# Nanobody mutations against a cation efflux protein domain

The target is a cation efflux protein cytoplasmic domain-containing protein from Oscillatoriales.

Target sequence: MAIAPEAIQDIVMQVPGVINCHKIASRGLVGRQVFIEMHLIVEAKNVENAHKITEDVEVHLRQRFGSVRVSIHVEPITYQSDQISF

Starting nanobody, numbered sequentially along the chain: QVQLVESGGGLVQPGGSLRLSCAASGFIFNINIMGWYRQAPGKQRELVARFFSNGTTNYADSVKGRFTISGDNAKNTVYLQMNSLKPEDTAVYYCNALRQPEDDPSLFYRYWGQGTQVTVSS

All structures and effects on binding described here come from computation, not experiment.

## CDR contacts with the target's helix, strands and loops

Round 1 is p.Asn58Phe + p.Arg99Tyr + p.Leu107Ile. The binder's Asn58 hydrogen-bonds to the target's Met13 backbone, Leu107 rests on target Thr78 and Gln80, and Arg99 has no regular partner. The set likely makes a much looser binder than the parent sequence. No reliable complex emerges, and the blame cannot be divided.

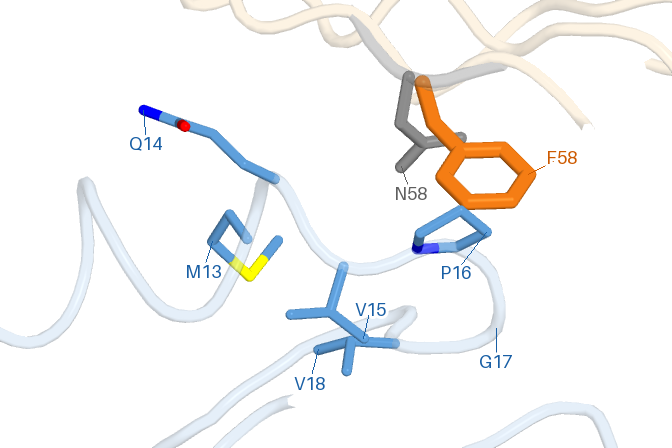
p.Asn58Phe overlaid on the parent pose near target Met13 to Val18, with the old side chain gray, the new orange and the target blue. Here and below, any dashes link polar atoms that lie close in one sampled model; only those that persist from model to model count as bonds in the text.

Round 2, p.Ile33Gly + p.Pro105Val + p.Arg110Gly, replaces residues that respectively graze target Ile19, meet His22 and lie against Tyr79. The predicted effect is to weaken binding greatly. The placement becomes uncertain, perhaps because glycines remove packing and add flexibility.

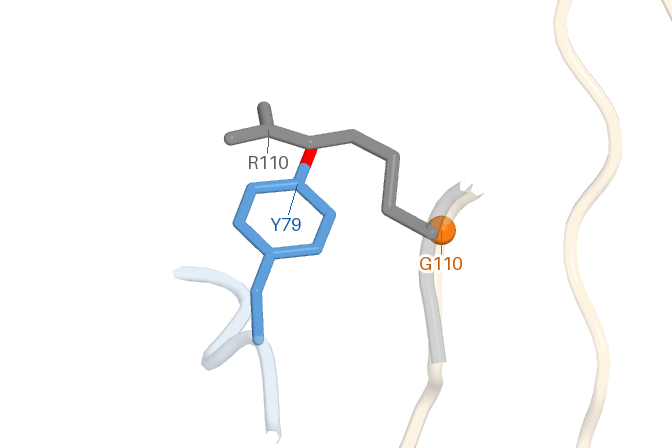
p.Arg110Gly overlaid on the parent pose beside target Tyr79.

Round 3 is p.Phe108Gly + p.Arg110Gln + p.Tyr111Arg. In CDR3, Phe108 covers target Ile19 and Ile77 and pairs its backbone with Thr78 and Gln80; Arg110 touches target Tyr79, and Tyr111 hydrogen-bonds to Asp82. The variant shows far poorer predicted binding. It has no dependable pose, and the lost aromatic rings are plausible causes.

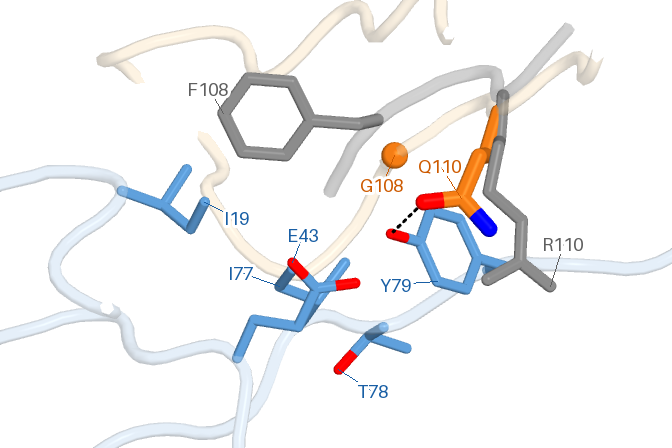
p.Phe108Gly + p.Arg110Gln near target Ile19, Glu43, Ile77 and Tyr79.

Round 4, p.Pro105Asp + p.Arg110Tyr + p.Tyr111Trp, alters the contacts with target His22, Tyr79 and Asp82. This likely loosens binding considerably. The pose is unresolved, though shifting CDR3 toward negative charge may be unwelcome near the target's Glu43 and Asp82.

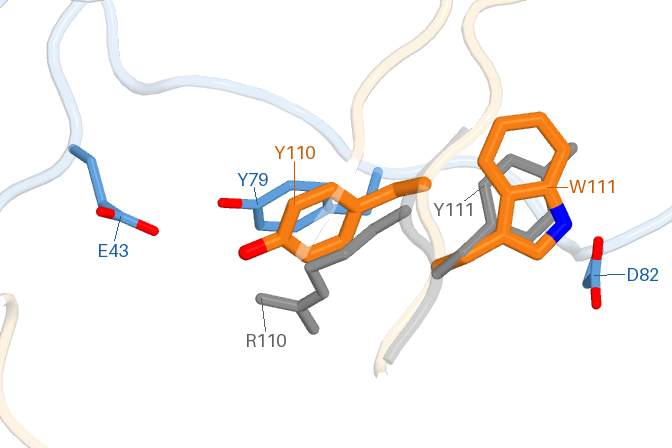
p.Arg110Tyr + p.Tyr111Trp overlaid on the parent pose near target Glu43, Tyr79 and Asp82.

Round 5 tests p.Asn58Asp alone. Besides its bond to the target's Met13 backbone, this CDR2 asparagine sits against Gln14 and Pro16. The mutation is predicted to weaken binding, and the complex cannot be placed with confidence. Aspartate has nearly the same shape but cannot donate a hydrogen bond, which suggests that this site wants a donor.

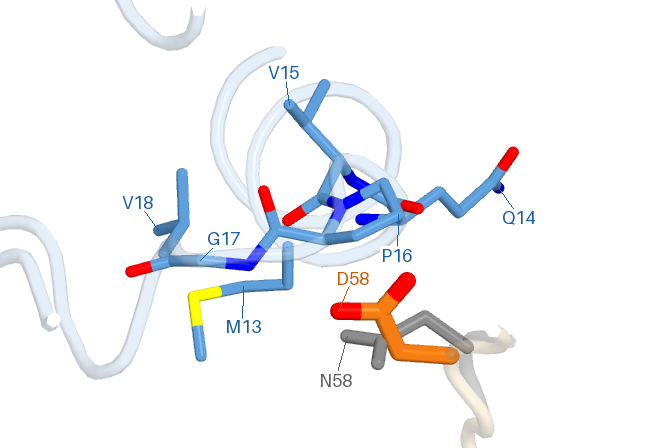
p.Asn58Asp overlaid on the parent pose near target Met13 to Val18.

Round 6 is p.Phe108Leu + p.Tyr109Phe + p.Arg110Glu. Phe108 covers target Ile19 and Ile77, Tyr109 hydrogen-bonds to target Gln80, and Arg110 meets target Tyr79. The variant shows poorer computed binding. With no trustworthy pose, the lost ring, the lost hydroxyl and the charge reversal all remain suspects.

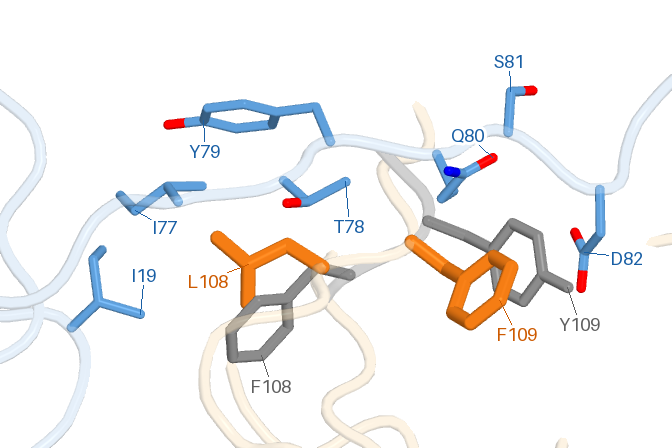
p.Phe108Leu + p.Tyr109Phe near target Ile19 and Ile77 to Asp82.

Round 7, p.Thr56Ser, removes a methyl group from a CDR2 residue leaning on target Met13. It likely leaves the binder neither tighter nor looser, and the parent sequence stays. Serine makes no lasting contact, so the threonine's packing seems to matter little.

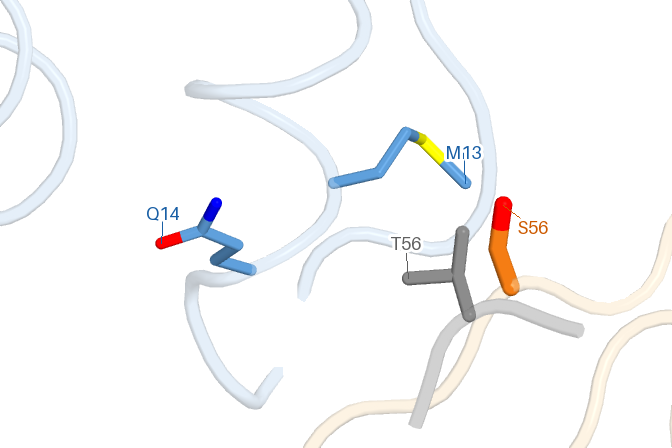
p.Thr56Ser beside target Met13 and Gln14.

Round 8 is p.Arg50Lys + p.Phe52Tyr. Arg50 forms a salt bridge with target Glu43 and lies on Ile19, while Phe52 spans target Met13 and Ile19. The modelled effect is to weaken binding sharply, leaving no credible pose. Lysine may not reproduce the flat guanidinium's geometry, or the added hydroxyl may sit badly on a hydrophobic patch.

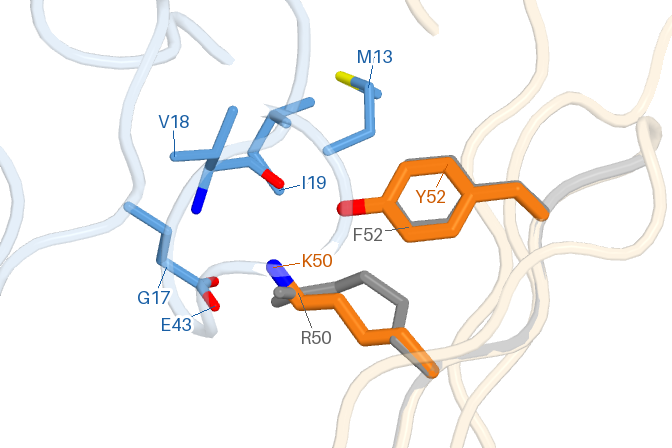
p.Arg50Lys + p.Phe52Tyr overlaid on the parent pose near target Met13, Ile19 and Glu43.

Round 9, p.Ile28Thr + p.Asn54Phe, changes CDR1 and CDR2 residues that have no persistent target contact. The variant shows better predicted binding and becomes the parent sequence. Thr28 stays clear of the target, while Phe54 settles on the Met13 of its helix. Aromatic packing on methionine is an attractive explanation, but neither mutation is tested alone.

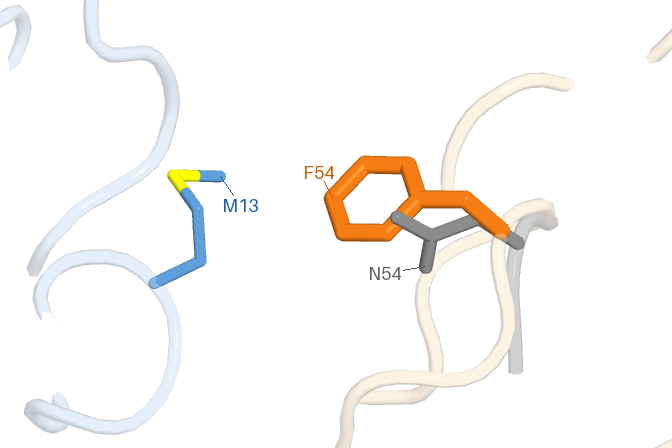
p.Asn54Phe beside target Met13.

Round 10, p.Phe108Tyr, adds a hydroxyl to the ring covering target Ile19 and Ile77. This likely makes a tighter binder, and it is carried forward. Tyrosine retains the packing and backbone pairing and hydrogen-bonds to target Asn20; the binder's Arg99 also gains a salt bridge with target Asp82. The site seems to suit a hydrophobic ring with a polar tip.

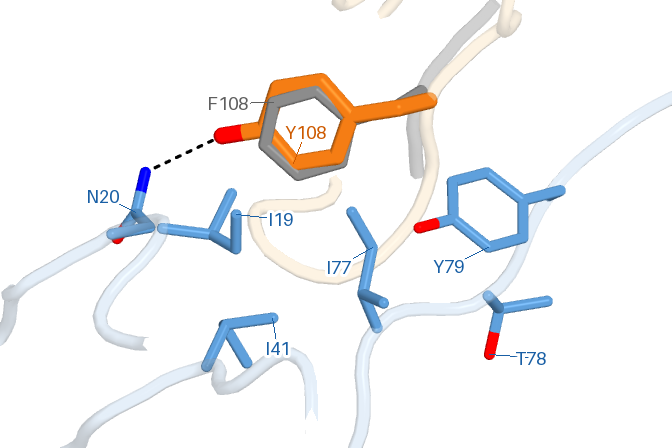
p.Phe108Tyr near target Ile19, Asn20, Ile41 and Ile77.

Round 11 is p.Thr56Ser + p.Pro101Ser. Thr56 touches target Met13, and Pro101 in CDR3 has no settled partner. The pair is predicted to leave binding about as it is, and is not kept. Ser56 only brushes target Asp10 and Met13 and Ser101 finds no partner, so little changes at the interface.

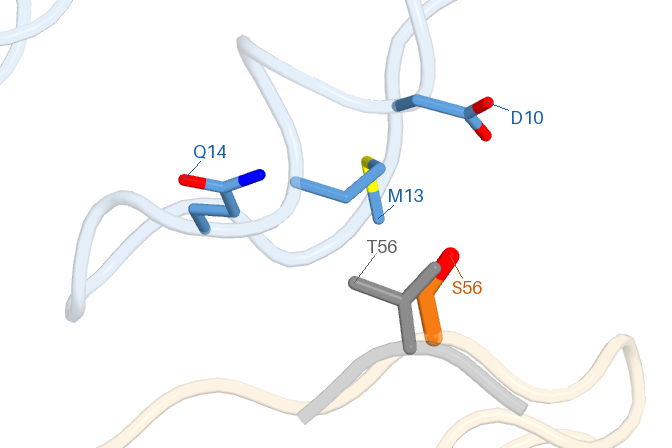
p.Thr56Ser near target Asp10, Met13 and Gln14.

Round 12 is p.Pro105Leu + p.Ser106Leu. Pro105 meets target His22, while Ser106 touches target Ile41 and bonds to Thr78 through its backbone. The variant shows poorer modelled binding. Yet these contacts survive, Leu106 reaches target Glu75, and the binder's Arg110 gains a salt bridge with target Glu43. The contacts do not explain the decline; the loop may prefer its original, smaller residues.

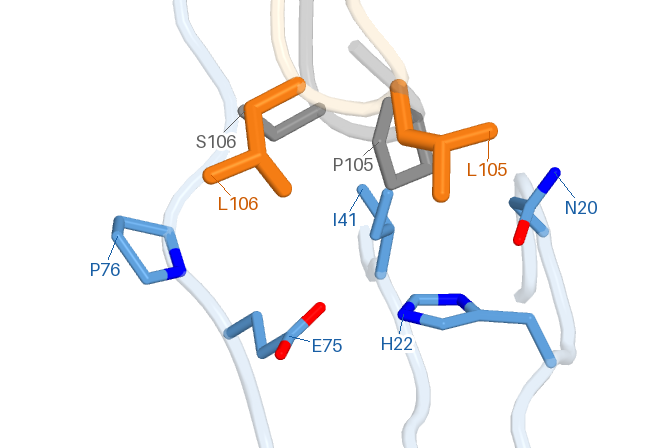
p.Pro105Leu + p.Ser106Leu near target His22, Ile41 and Glu75.

## CDR3, its surroundings and the target's C-terminal segment

Round 13 is p.Thr56Ser + p.Pro101Ser + p.Glu102Gly. Of the old residues, only Thr56 has a regular contact, with target Met13. Together they likely tighten binding, and all three enter the parent sequence.

Ser56 skims target Asp10 and Met13, Ser101 skims Gln80, and Gly102 has no steady partner. In the binder's framework, however, Gln3 now meets target Phe86 and Leu4 pairs backbones with target Ser85. The binder's Leu98 moves from target Tyr79 to Ile77, and Arg99 loses its salt bridge. Comparison with round 11 points to p.Glu102Gly, at least alongside the serines. It may free the loop or remove an unfavorable negative charge.

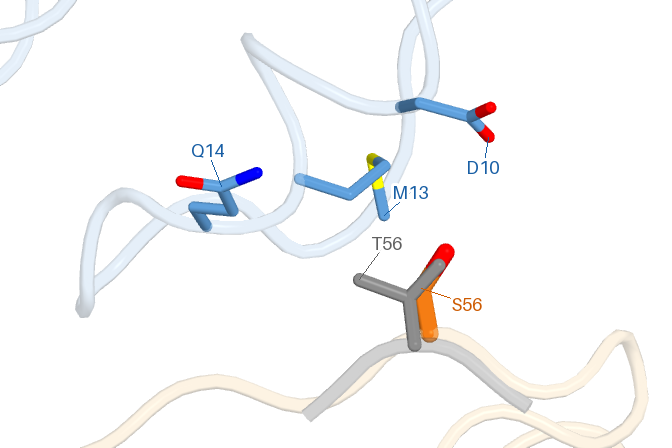
p.Thr56Ser near target Asp10, Met13 and Gln14.

Round 14, p.Tyr111Leu, replaces a ring that now lies against target Gln83 and Ser85. The computed effect is to weaken binding severely. Leucine keeps only the Gln83 contact. Although the binder's Ser101 gains a hydrogen bond to target Gln80, its Leu4 backbone pairing and the bridge from its Arg110 to target Glu43 disappear. Tyrosine probably helps hold the target's tail in place.

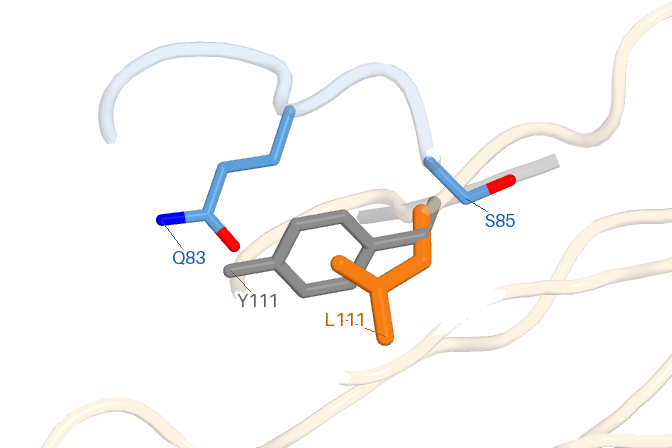
p.Tyr111Leu beside target Gln83 and Ser85.

Round 15, p.Tyr108Ala, removes the ring that covers target Ile19 and Ile77 and bonds to Asn20. The variant shows poorer predicted binding. Alanine keeps the backbone pairing and touches target Ile77 and Tyr79, but Ile19 and Asn20 are out of reach, and the binder's Gln3 and Leu4 release the tail. Backbone bonds apparently cannot make up for the side chain.

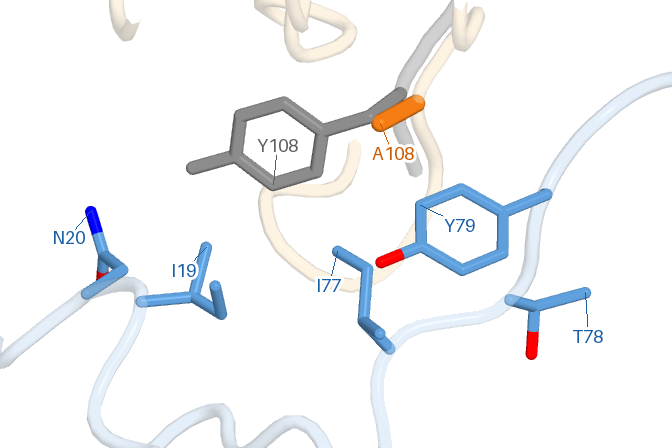
p.Tyr108Ala near target Ile19, Asn20, Ile77 and Tyr79.

Round 16, p.Leu107Gln, changes a residue lying along target Thr78, Tyr79 and Gln80. Binding is likely neither tighter nor looser, and leucine stays. Glutamine loses Tyr79 but hydrogen-bonds to Gln80. The binder's Tyr111 gains a bond to target Asp82, while its Gln3 and Leu4 lose the tail. These exchanges may roughly cancel.

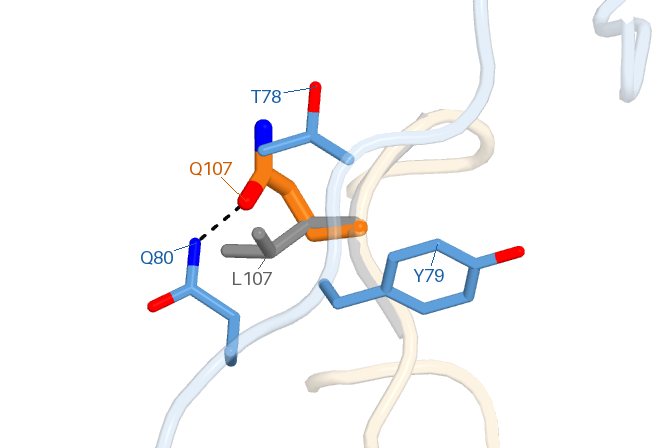
p.Leu107Gln beside target Thr78, Tyr79 and Gln80.

Round 17 is p.Ser56Gln + p.Tyr108Leu + p.Tyr109Trp. Ser56 is just within reach of target Asp10 and Met13, Tyr108 engages target Ile19, Asn20 and Ile77, and Tyr109 rests on target Gln80. The set is expected to weaken binding greatly. Gln56 meets target Met13 as the binder's Phe54 loses it, Leu108 keeps the hydrophobic contacts without the Asn20 bond, and Trp109 extends to target Ser81. Gln3 and Leu4 of the binder again leave the tail. Any of these changes could contribute.

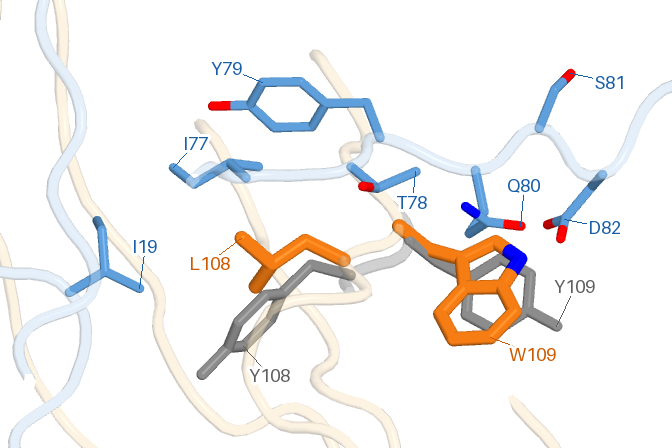
p.Tyr108Leu + p.Tyr109Trp near target Ile19 and Ile77 to Asp82.

Round 18, p.Tyr59Thr, shortens a CDR2 residue that only grazes target Pro16. The variant shows essentially unchanged predicted binding and is not adopted. Threonine makes the same glancing contact, suggesting a peripheral position.

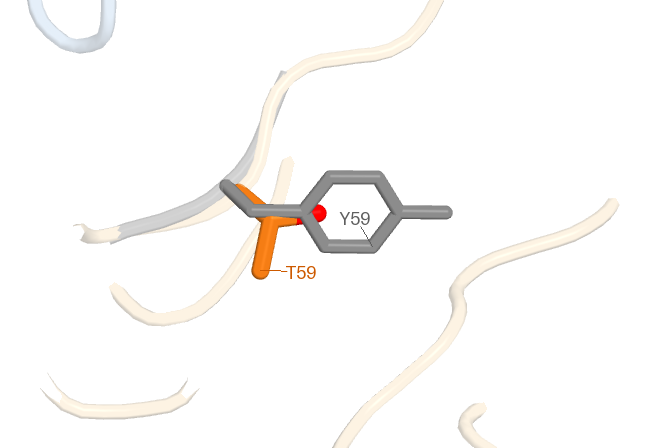
p.Tyr59Thr, with no target residue close enough to be drawn.

Round 19, p.Tyr108Ser, substitutes a small polar residue for the ring on target Ile19 and Ile77 and its bond to Asn20. It likely makes a far looser binder, and no convincing pose remains. Serine's hydroxyl is presumably too close to the backbone to reach Asn20, and it suits the isoleucines even less than alanine's methyl does.

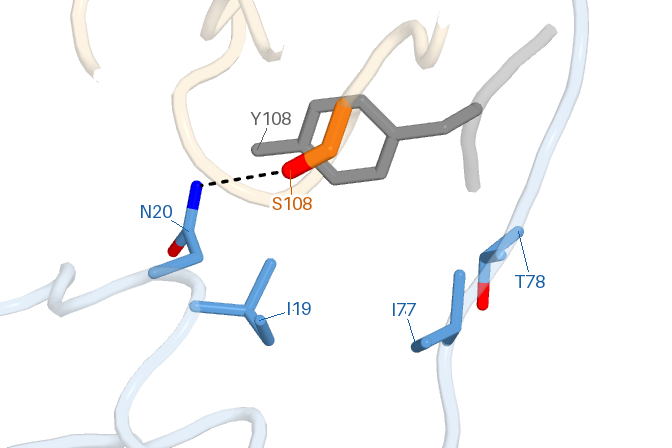
p.Tyr108Ser near target Ile19, Asn20, Ile77 and Thr78.

## The interface as a whole

The best design is the round 13 variant, carrying p.Ile28Thr + p.Asn54Phe + p.Thr56Ser + p.Pro101Ser + p.Glu102Gly + p.Phe108Tyr. Its interface is modelled with confidence, and its predicted binding is far better than the starting nanobody's.

Final sequence: QVQLVESGGGLVQPGGSLRLSCAASGFTFNINIMGWYRQAPGKQRELVARFFSFGSTNYADSVKGRFTISGDNAKNTVYLQMNSLKPEDTAVYYCNALRQSGDDPSLYYRYWGQGTQVTVSS

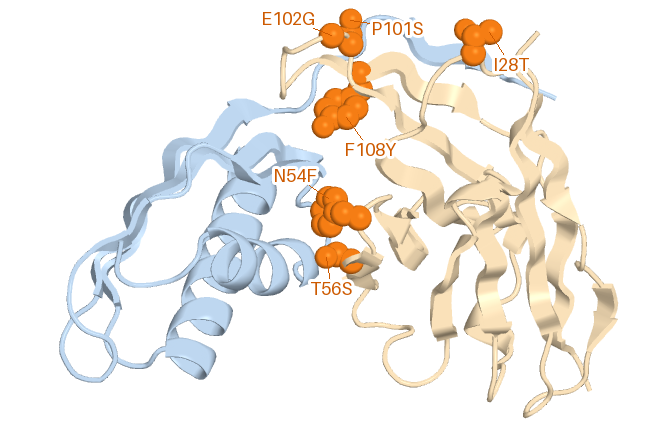
The final complex, with the target pale blue, the binder pale orange and the side chains that differ from the start as orange spheres.

The predictions favor a binder whose CDR3 and adjoining framework pair backbones with the target from Thr78 to Ser85. Along that stretch, binder position 108 does best with tyrosine, covering target Ile19 and Ile77 while bonding to Asn20, and 111 prefers tyrosine to leucine against the tail. Glycine is favored over glutamate at 102, at least with serines at 56 and 101.

On target Met13, the models favor a hydrogen-bond donor at binder position 58 and place the rings of Phe52 and Phe54 against the side chain. The binder's Arg50 and Arg110 both bridge to target Glu43, and Arg110 also to Asp82. Those rings and arginines look worth keeping, though they are only changed in combinations.

Binder positions 56, 59 and 107 tolerate serine, threonine and glutamine respectively. The predictions argue against small side chains at 108, leucine at 111, aspartate at 58 and paired leucines at 105 and 106.